A binder for this site on an alpha/beta fold hydrolase from Halioxenophilus has two kinds of chemistry to satisfy. The target's strands need backbone hydrogen-bond partners, while its side chains mix oily groups that need covering with polar groups that are costly to bury. Every structure and every effect on binding described here comes from computation, not experiment.

The target: MEHPFMSAMAHSLCQQSLLVVRFNFEYMALIAATGKRRPPAKMPVLVAEFQHQLEAAASHWPGLSWFIGGKSMGGRVASMALNDCRAVAGVCIGYPFHPPKKYSDTRLQPLQDAEKAILIIQGTRDALGNQEEVSGYKLAASTQLLWLEDGDHDLKPRKKSGFSQQQHIVSAAQAIAQFCLA

The starting design, a 74-residue minibinder: VIRVERNPNLTDLEFEVQRKLVERAKETGYDVYANGFSYSPSGSDDDDDDDDDSPIIIGRISKENLPELLKALN

Co-folded model of the target and the binder:
């Protein structure tokens, strides 16, 4: 049985000198506890929650340097929180540049306004921002993109690409680790 | 639940620091991963939930400050 994406990512990341901490936003925790679907909280609420969780983690484990990030919306929230918290840099896995098929409804402002480095791990076929679309965006000079060949929004390639999702997850974790340890 | 996946290139000091980091996770509601150890409050490592919106926090352990870090964790 395949591991969930973020668990596999975390296990690969922690092979280096990194502590990996995962939490659920409150609305996600309520879905898990009740089994009922809920809409996501508004972005300002999620940003404040992320900043609070970072401060709690930093208080609980003193003496570390901190990075924030996430998959999809988690990464977007992190990019919006980044300038106003203790984190050194940000990491996004599958940044949601636009909603599916709404190509002009872009979410570039956090990436354009970033005052700290951001690493974006993106599949070249990601429906929320593919390589052709993103090559036309103007992002902050400190923002880096790592493209994973044929990967979709979950970094999953098609079989004939010669890659597997597991290979892409390992490559992403290695790049993130190098970024954080640099 | 603590699982041990130790990188063989870790020094004994690095391993001890990582062990103490994960043991402190028992006081939280976080899923925590370090080389050689992990902790999940739910007791499950193979959560079937889709991770589409998952946040992550990463703490870098400075090798040059390991003794100071170990002291702060005690």

In the starting model, binder residues 55 to 60 pair with target strands on both sides, and residues 31 to 33 pair with target Val20 and Arg22. A binder helix meets target His60 and Trp61, and an aspartate-rich binder loop passes target Lys71. Each variant is built on the current lead, the best design so far, and compared with it.

## Position 57

With leucine in place of Ile57, the variant is predicted to be a better binder than the starting design. This strand residue keeps its backbone bond to target Val21 and stays among Phe23, Phe50, Leu54 and Trp66, trading side-chain contact with Gln53 for Val21. Moving the branch away from the backbone probably suits this oily pocket. Leu57 is carried forward.

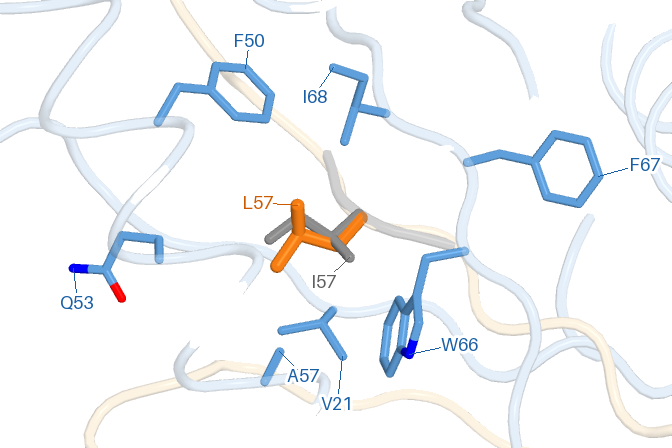
Leucine (orange) in place of Ile57 (gray), with target residues including Val21, Phe50 and Trp66 (blue). These views use one predicted model apiece and draw its polar contacts as dashes; only those that persist from model to model count as bonds in the text.

## Positions 33 and 55

Carrying threonine in place of Tyr33 and alanine in place of Pro55, the binder forms a far weaker predicted interaction. Tyr33 lies against target Ala10, His11, Cys14, Val20 and Arg22 and hydrogen-bonds to Arg22, whereas threonine's side chain reaches only Ala10 and Cys14. Ala55 keeps proline's aromatic neighbours, so the lost ring is the likelier cause.

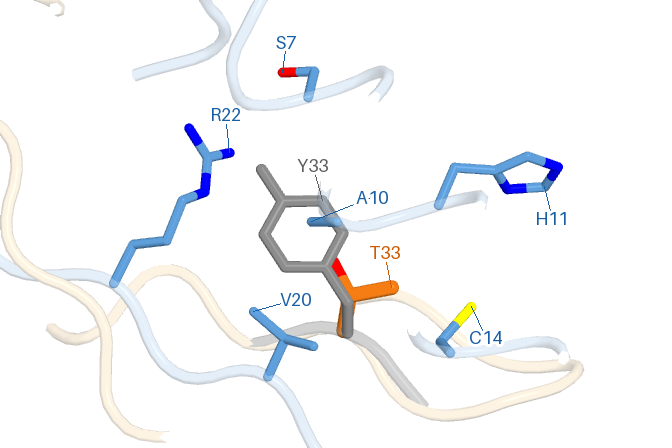
Threonine in place of Tyr33, near target Ala10, His11, Cys14 and Arg22.

## Positions 33 and 73

Set against the current lead, the variant with phenylalanine in place of Tyr33 and tyrosine in place of Leu73 shows inferior computed binding. Phe33 preserves the ring's packing but loses the hydrogen bond to target Arg22, while Tyr73 settles against target Trp61 and Pro62. Either the missing hydroxyl or the bulkier helix residue could be responsible.

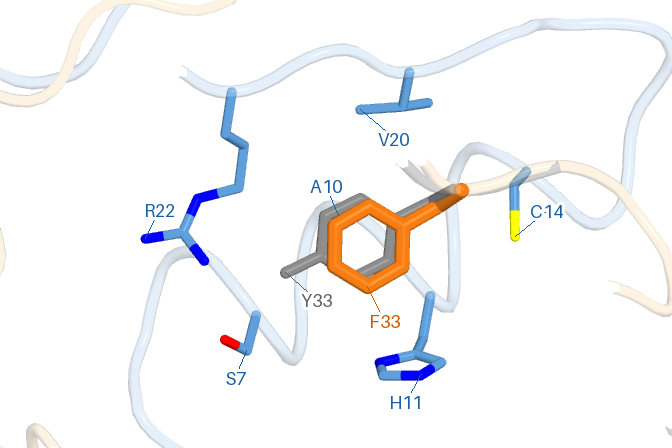
Phenylalanine in place of Tyr33, near target His11, Val20 and Arg22.

## Positions 31 and 62

Histidine in place of Asp31, with tyrosine in place of Ser62, sends predicted affinity up. His31 simply keeps the backbone bond to target Arg22. Ser62 has no steady partner, but Tyr62 rests against target Ser65 and hydrogen-bonds to it, while binder Arg60 trades a bond to Ser65 for bonds to the backbone of target Leu181 and Ala182. That rearrangement may explain the gain, though neither mutation is tested alone. Both are kept.

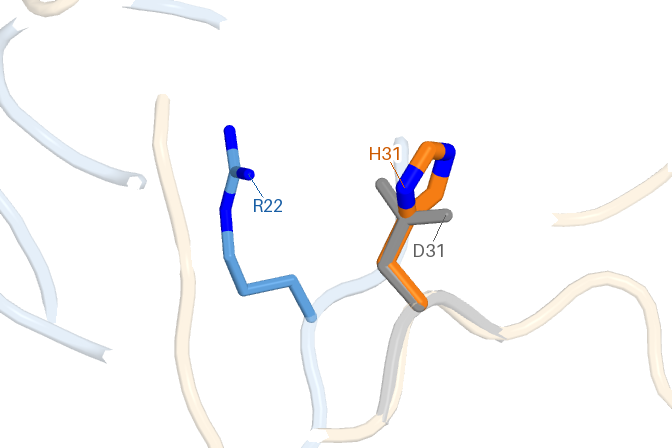
Histidine in place of Asp31, beside target Arg22.

## Positions 49 and 55

With glutamate in place of Asp49 and leucine in place of Pro55, the variant is predicted to be about as good a binder as the current lead. Leucine, which has the backbone NH that proline lacks, adds a backbone bond to target Phe23 and touches Gly74. Glu49 only grazes target Arg22. The additions bring no clear benefit, and the lead stands.

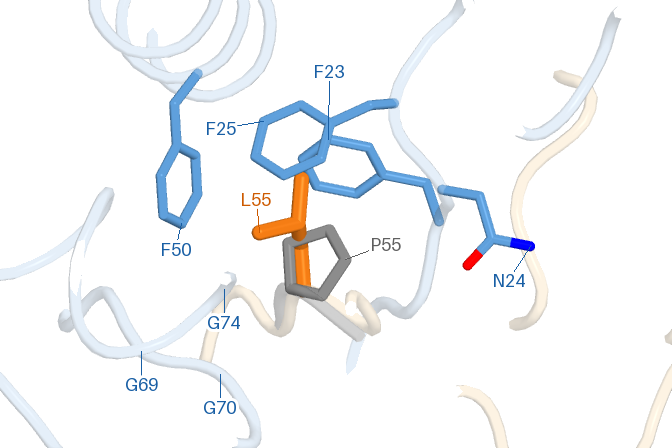
Leucine in place of Pro55, among target Phe23, Phe25, Phe50 and Gly74.

## Position 72

Carrying leucine in place of Ala72, the binder forms a modelled interaction that roughly matches the current lead's. The longer side chain sits on target Pro62, which alanine only brushes. This contact may be too peripheral to matter, and alanine stays.

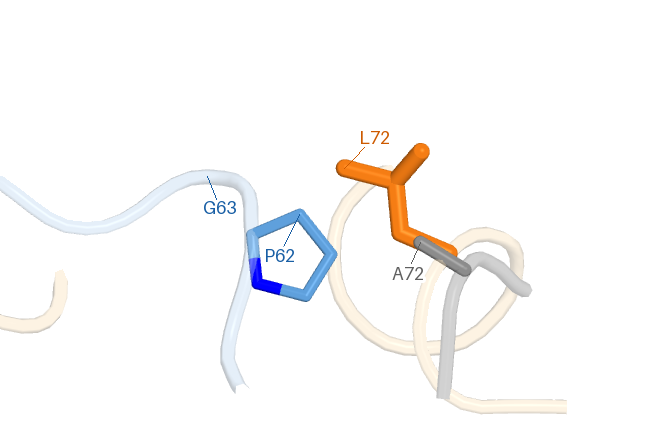
Leucine in place of Ala72, beside target Pro62 and Gly63.

## Positions 31 and 69

Compared with the current lead, tyrosine in place of His31 plus isoleucine in place of Leu69 gives inferior predicted binding. Tyr31 adds packing against target Arg22, and residue 69 shifts from target Leu64 to Gly63. Binder Leu21 and Ile61 also lose touch with target Leu19 and Leu18, so looser hydrophobic packing may be the cost.

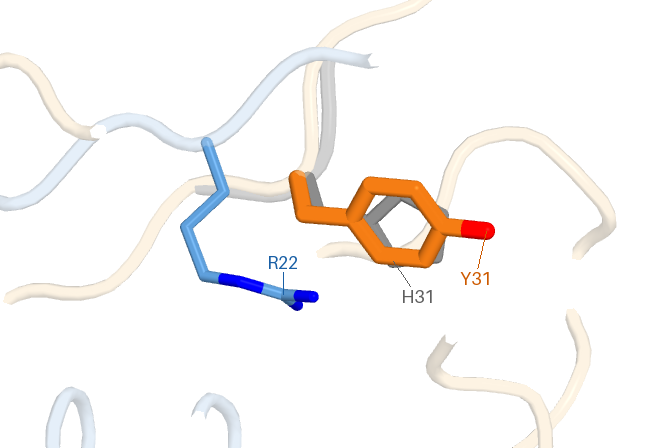
Tyrosine in place of His31, beside target Arg22.

## Positions 21 and 45

With methionine in place of Leu21 and glycine in place of Asp45, predicted affinity goes down. Methionine retains leucine's contacts with target Leu19 and Trp61 and adds Leu64, while residue 45 gives up only a faint touch on target Met1. The harm may be indirect, since binder Arg24 comes off target Trp61 and binder Ile61 off target Leu18.

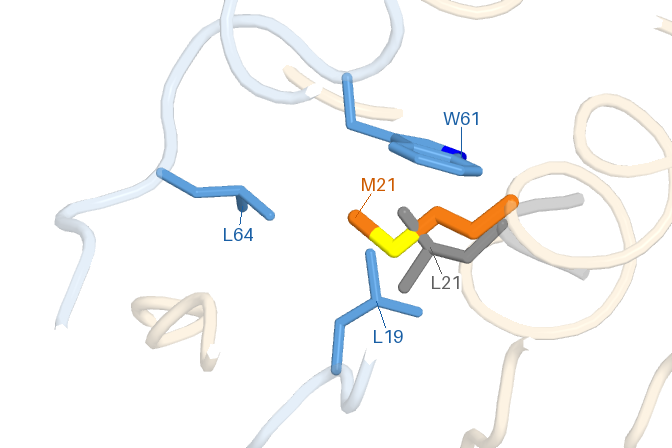
Methionine in place of Leu21, with target Leu19, Trp61 and Leu64.

## Position 51

The variant with serine in place of Asp51 is expected to bind about as well as the current lead. Aspartate hydrogen-bonds to target His3 and leans on Lys71, whereas serine hardly reaches Lys71. These loop contacts appear dispensable, but the mutation offers no gain and is dropped.

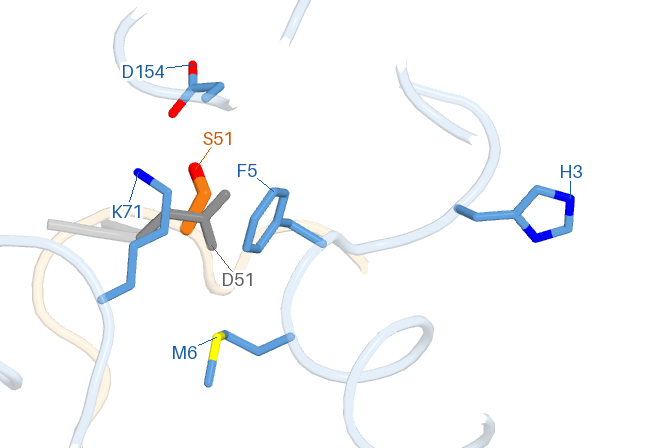
Serine in place of Asp51, near target His3, Met6 and Lys71.

## Positions 33 and 35

Carrying isoleucine in place of both Tyr33 and Asn35, the binder makes a far weaker predicted interaction. Ile33 loses the tyrosine's hydrogen bonds to target Ser7 and Arg22 and its packing against His11 and Cys14. Ile35 touches target Leu19 but gives up bonds to the backbone of Cys14 and Gln15. Together they probably loosen the hold on this target helix.

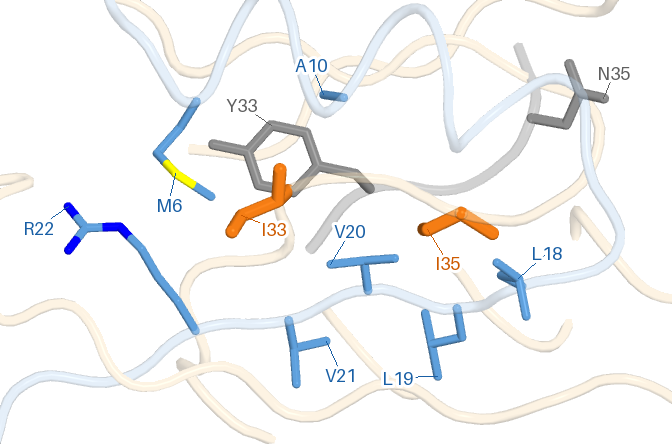
Isoleucine in place of Tyr33 and Asn35, near target Ala10, Leu19, Val20 and Arg22.

## Positions 31 and 46

Set against the current lead, glutamate in place of His31 with glycine in place of Asp46 gives essentially indistinguishable computed binding. Glu31 forms a salt bridge with target Arg22, but binder Tyr33 loses its hydrogen bond to that arginine, so the two effects may cancel. Residue 46 sheds only marginal contacts. Neither mutation is kept.

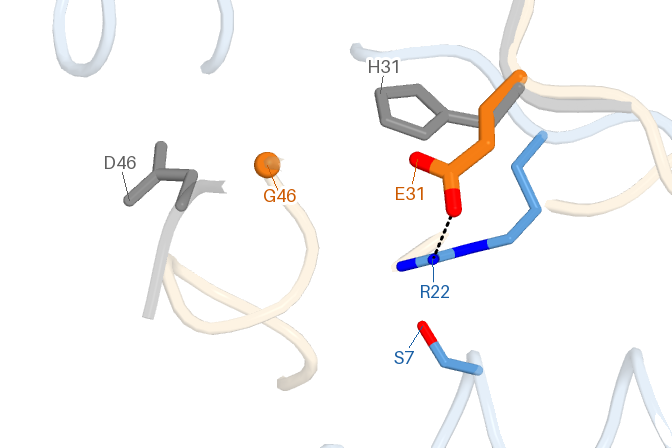
Glutamate in place of His31 and glycine in place of Asp46, with target Ser7 and Arg22.

## Position 53

Leucine in place of Asp53 leaves predicted affinity about flat. A hydrogen bond to target Tyr27 gives way to packing against Tyr27 and Met28, and contact with Met73 persists. It looks like an even exchange of polar for nonpolar contact, and Asp53 remains.

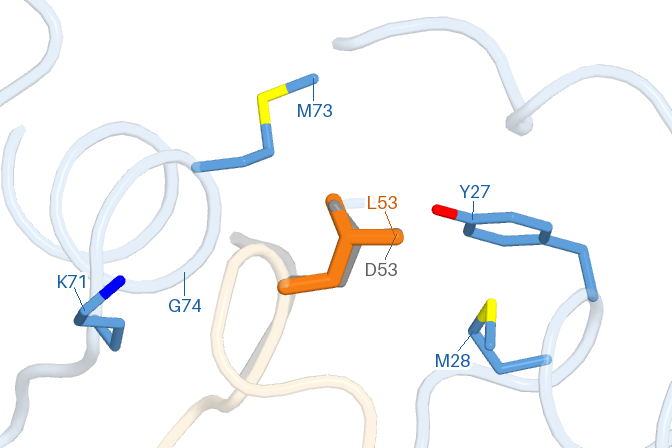
Leucine in place of Asp53, near target Tyr27, Met28 and Met73.

## Positions 49 and 57

With glutamine in place of Asp49 and tyrosine in place of Leu57, the variant is predicted to be a worse binder. Gln49 gains a hydrogen bond to target Arg22. Tyr57 extends to target Gln53, Ala57 and Ile68 and bonds to the backbone of Phe50 and Leu54. These gains do not explain the decline, though a large, polar-tipped ring may strain the pocket.

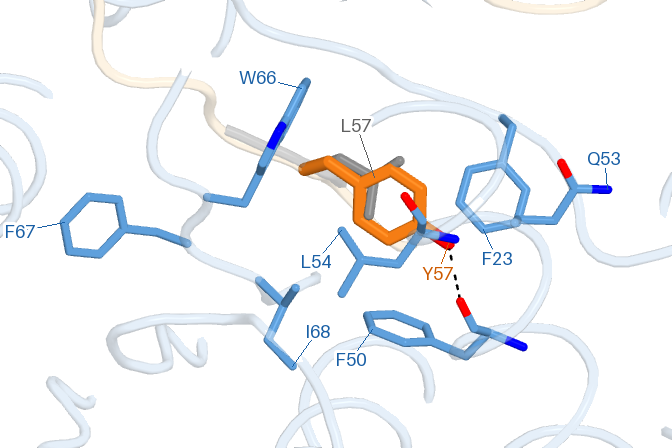
Tyrosine in place of Leu57, among target Phe23, Phe50, Leu54 and Trp66.

## Positions 24 and 53

Carrying valine in place of Arg24 and glutamate in place of Asp53, the binder forms a much weaker modelled interaction. Valine touches target His60 and Trp61 but lacks arginine's hydrogen bonds to His60, and Glu53 loses the bond to target Tyr27. Binder Leu21 and Val32 also slip off target Leu19. Since leucine at 53 gives up the Tyr27 bond harmlessly, suspicion falls mainly on position 24.

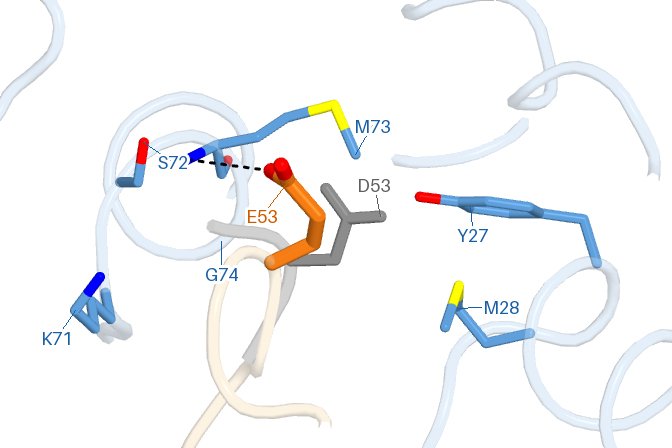
Glutamate in place of Asp53, near target Tyr27 and Met73.

## Position 45

When the variant with tyrosine in place of Asp45 is compared with the current lead, predicted binding is much the same. Aspartate only skims target Met1, while the ring lies against Asn24 and Ala32. Extra contact from this probably mobile loop seems to be worth little, and the lead is unchanged.

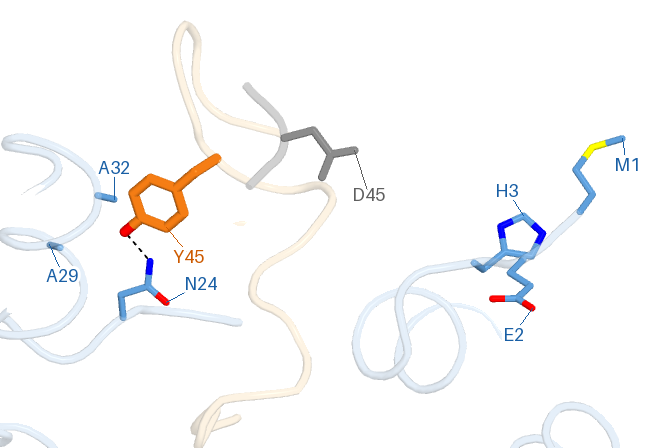
Tyrosine in place of Asp45, near target Met1, Asn24 and Ala32.

## Positions 21 and 34

Glutamate in place of Leu21, with phenylalanine in place of Ala34, sends predicted affinity sharply down. Glu21 hydrogen-bonds to target Trp61 but leaves Leu19, as does binder Val32, while Phe34 presses against target Leu18 and Leu19. A charge in this oily patch, crowding by the new ring, or both could account for the loss.

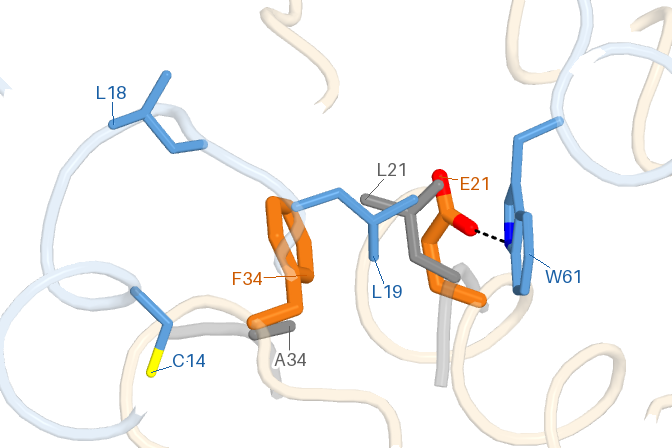
Glutamate in place of Leu21 and phenylalanine in place of Ala34, with target Leu18, Leu19 and Trp61.

## Positions 62 and 73

With phenylalanine in place of Tyr62 and tyrosine in place of Leu73, the variant is modelled as a worse binder. Phe62 still touches target Ser65 but loses the hydrogen bond, and Tyr73 again meets target Trp61 and Pro62. Both variants containing Tyr73 also remove a hydroxyl elsewhere, so the causes cannot be separated.

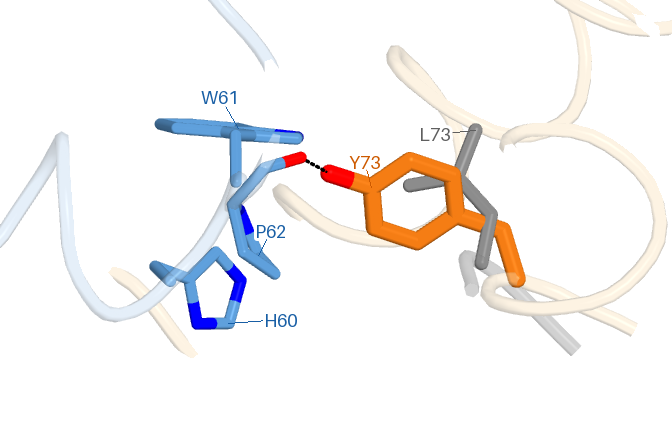
Tyrosine in place of Leu73, beside target His60, Trp61 and Pro62.

## Positions 18 and 49

Carrying asparagine in place of Gln18 and glycine in place of Asp49, the binder forms a stronger predicted interaction than the current lead. Neither new residue has a steady target partner, and of the old pair only Asp49 grazes the surface, so direct contacts do not explain the gain. The binder may settle differently, as its Val32 now touches target Val21 and its Ile56 regains target Met6. Both mutations are kept.

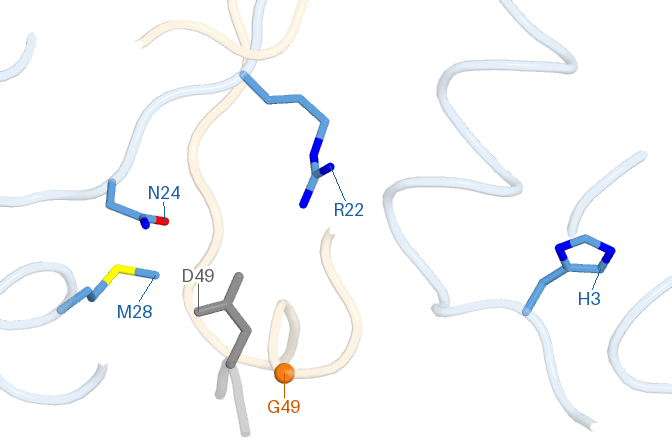
Glycine in place of Asp49, near target His3, Arg22, Asn24 and Met28.

## What this target wants

The best design combines Asn18, His31, Gly49, Leu57 and Tyr62. It is predicted to bind far better than the starting design, and its interface is modelled with confidence.

Its sequence: VIRVERNPNLTDLEFEVNRKLVERAKETGYHVYANGFSYSPSGSDDDDGDDDDSPILIGRIYKENLPELLKALN

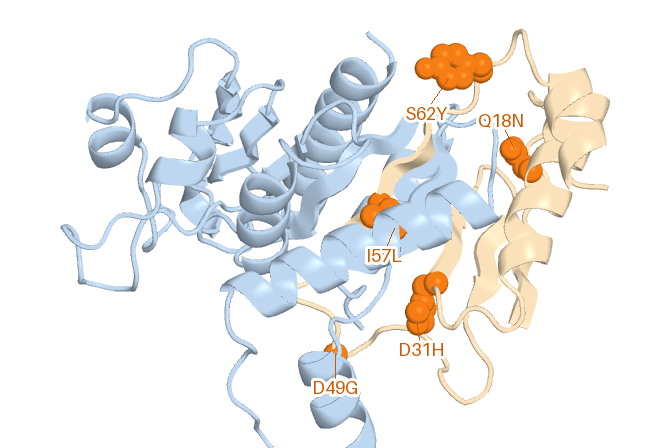
The final complex, with the target pale blue, the binder pale orange and side chains that differ from the start as orange spheres.

The predictions favor a binder that pairs with the target's strands through residues 31 to 33 and 55 to 60. At binder position 57, leucine suits the pocket formed by target Phe23, Phe50, Leu54 and Trp66 better than isoleucine, the only gain traced to a single mutation.

Paired mutations give less certain guidance. They favor keeping binder Tyr33 against target His11, Cys14 and Arg22, with Asn35 bonding to the same target helix. They also favor leucine at 21 over target Leu19 and Trp61, arginine at 24 bonding to target His60, and tyrosine at 62 bonding to target Ser65.

The changes to avoid appear to be removing the ring at 33, putting tyrosine at 57, and disturbing the packing around target Leu19 with charge or bulk. Every variant with a large predicted loss breaks the contact between that residue and binder position 21. The acidic loop tolerates several substitutions, but extra contacts there or at position 72 do not by themselves improve predicted binding.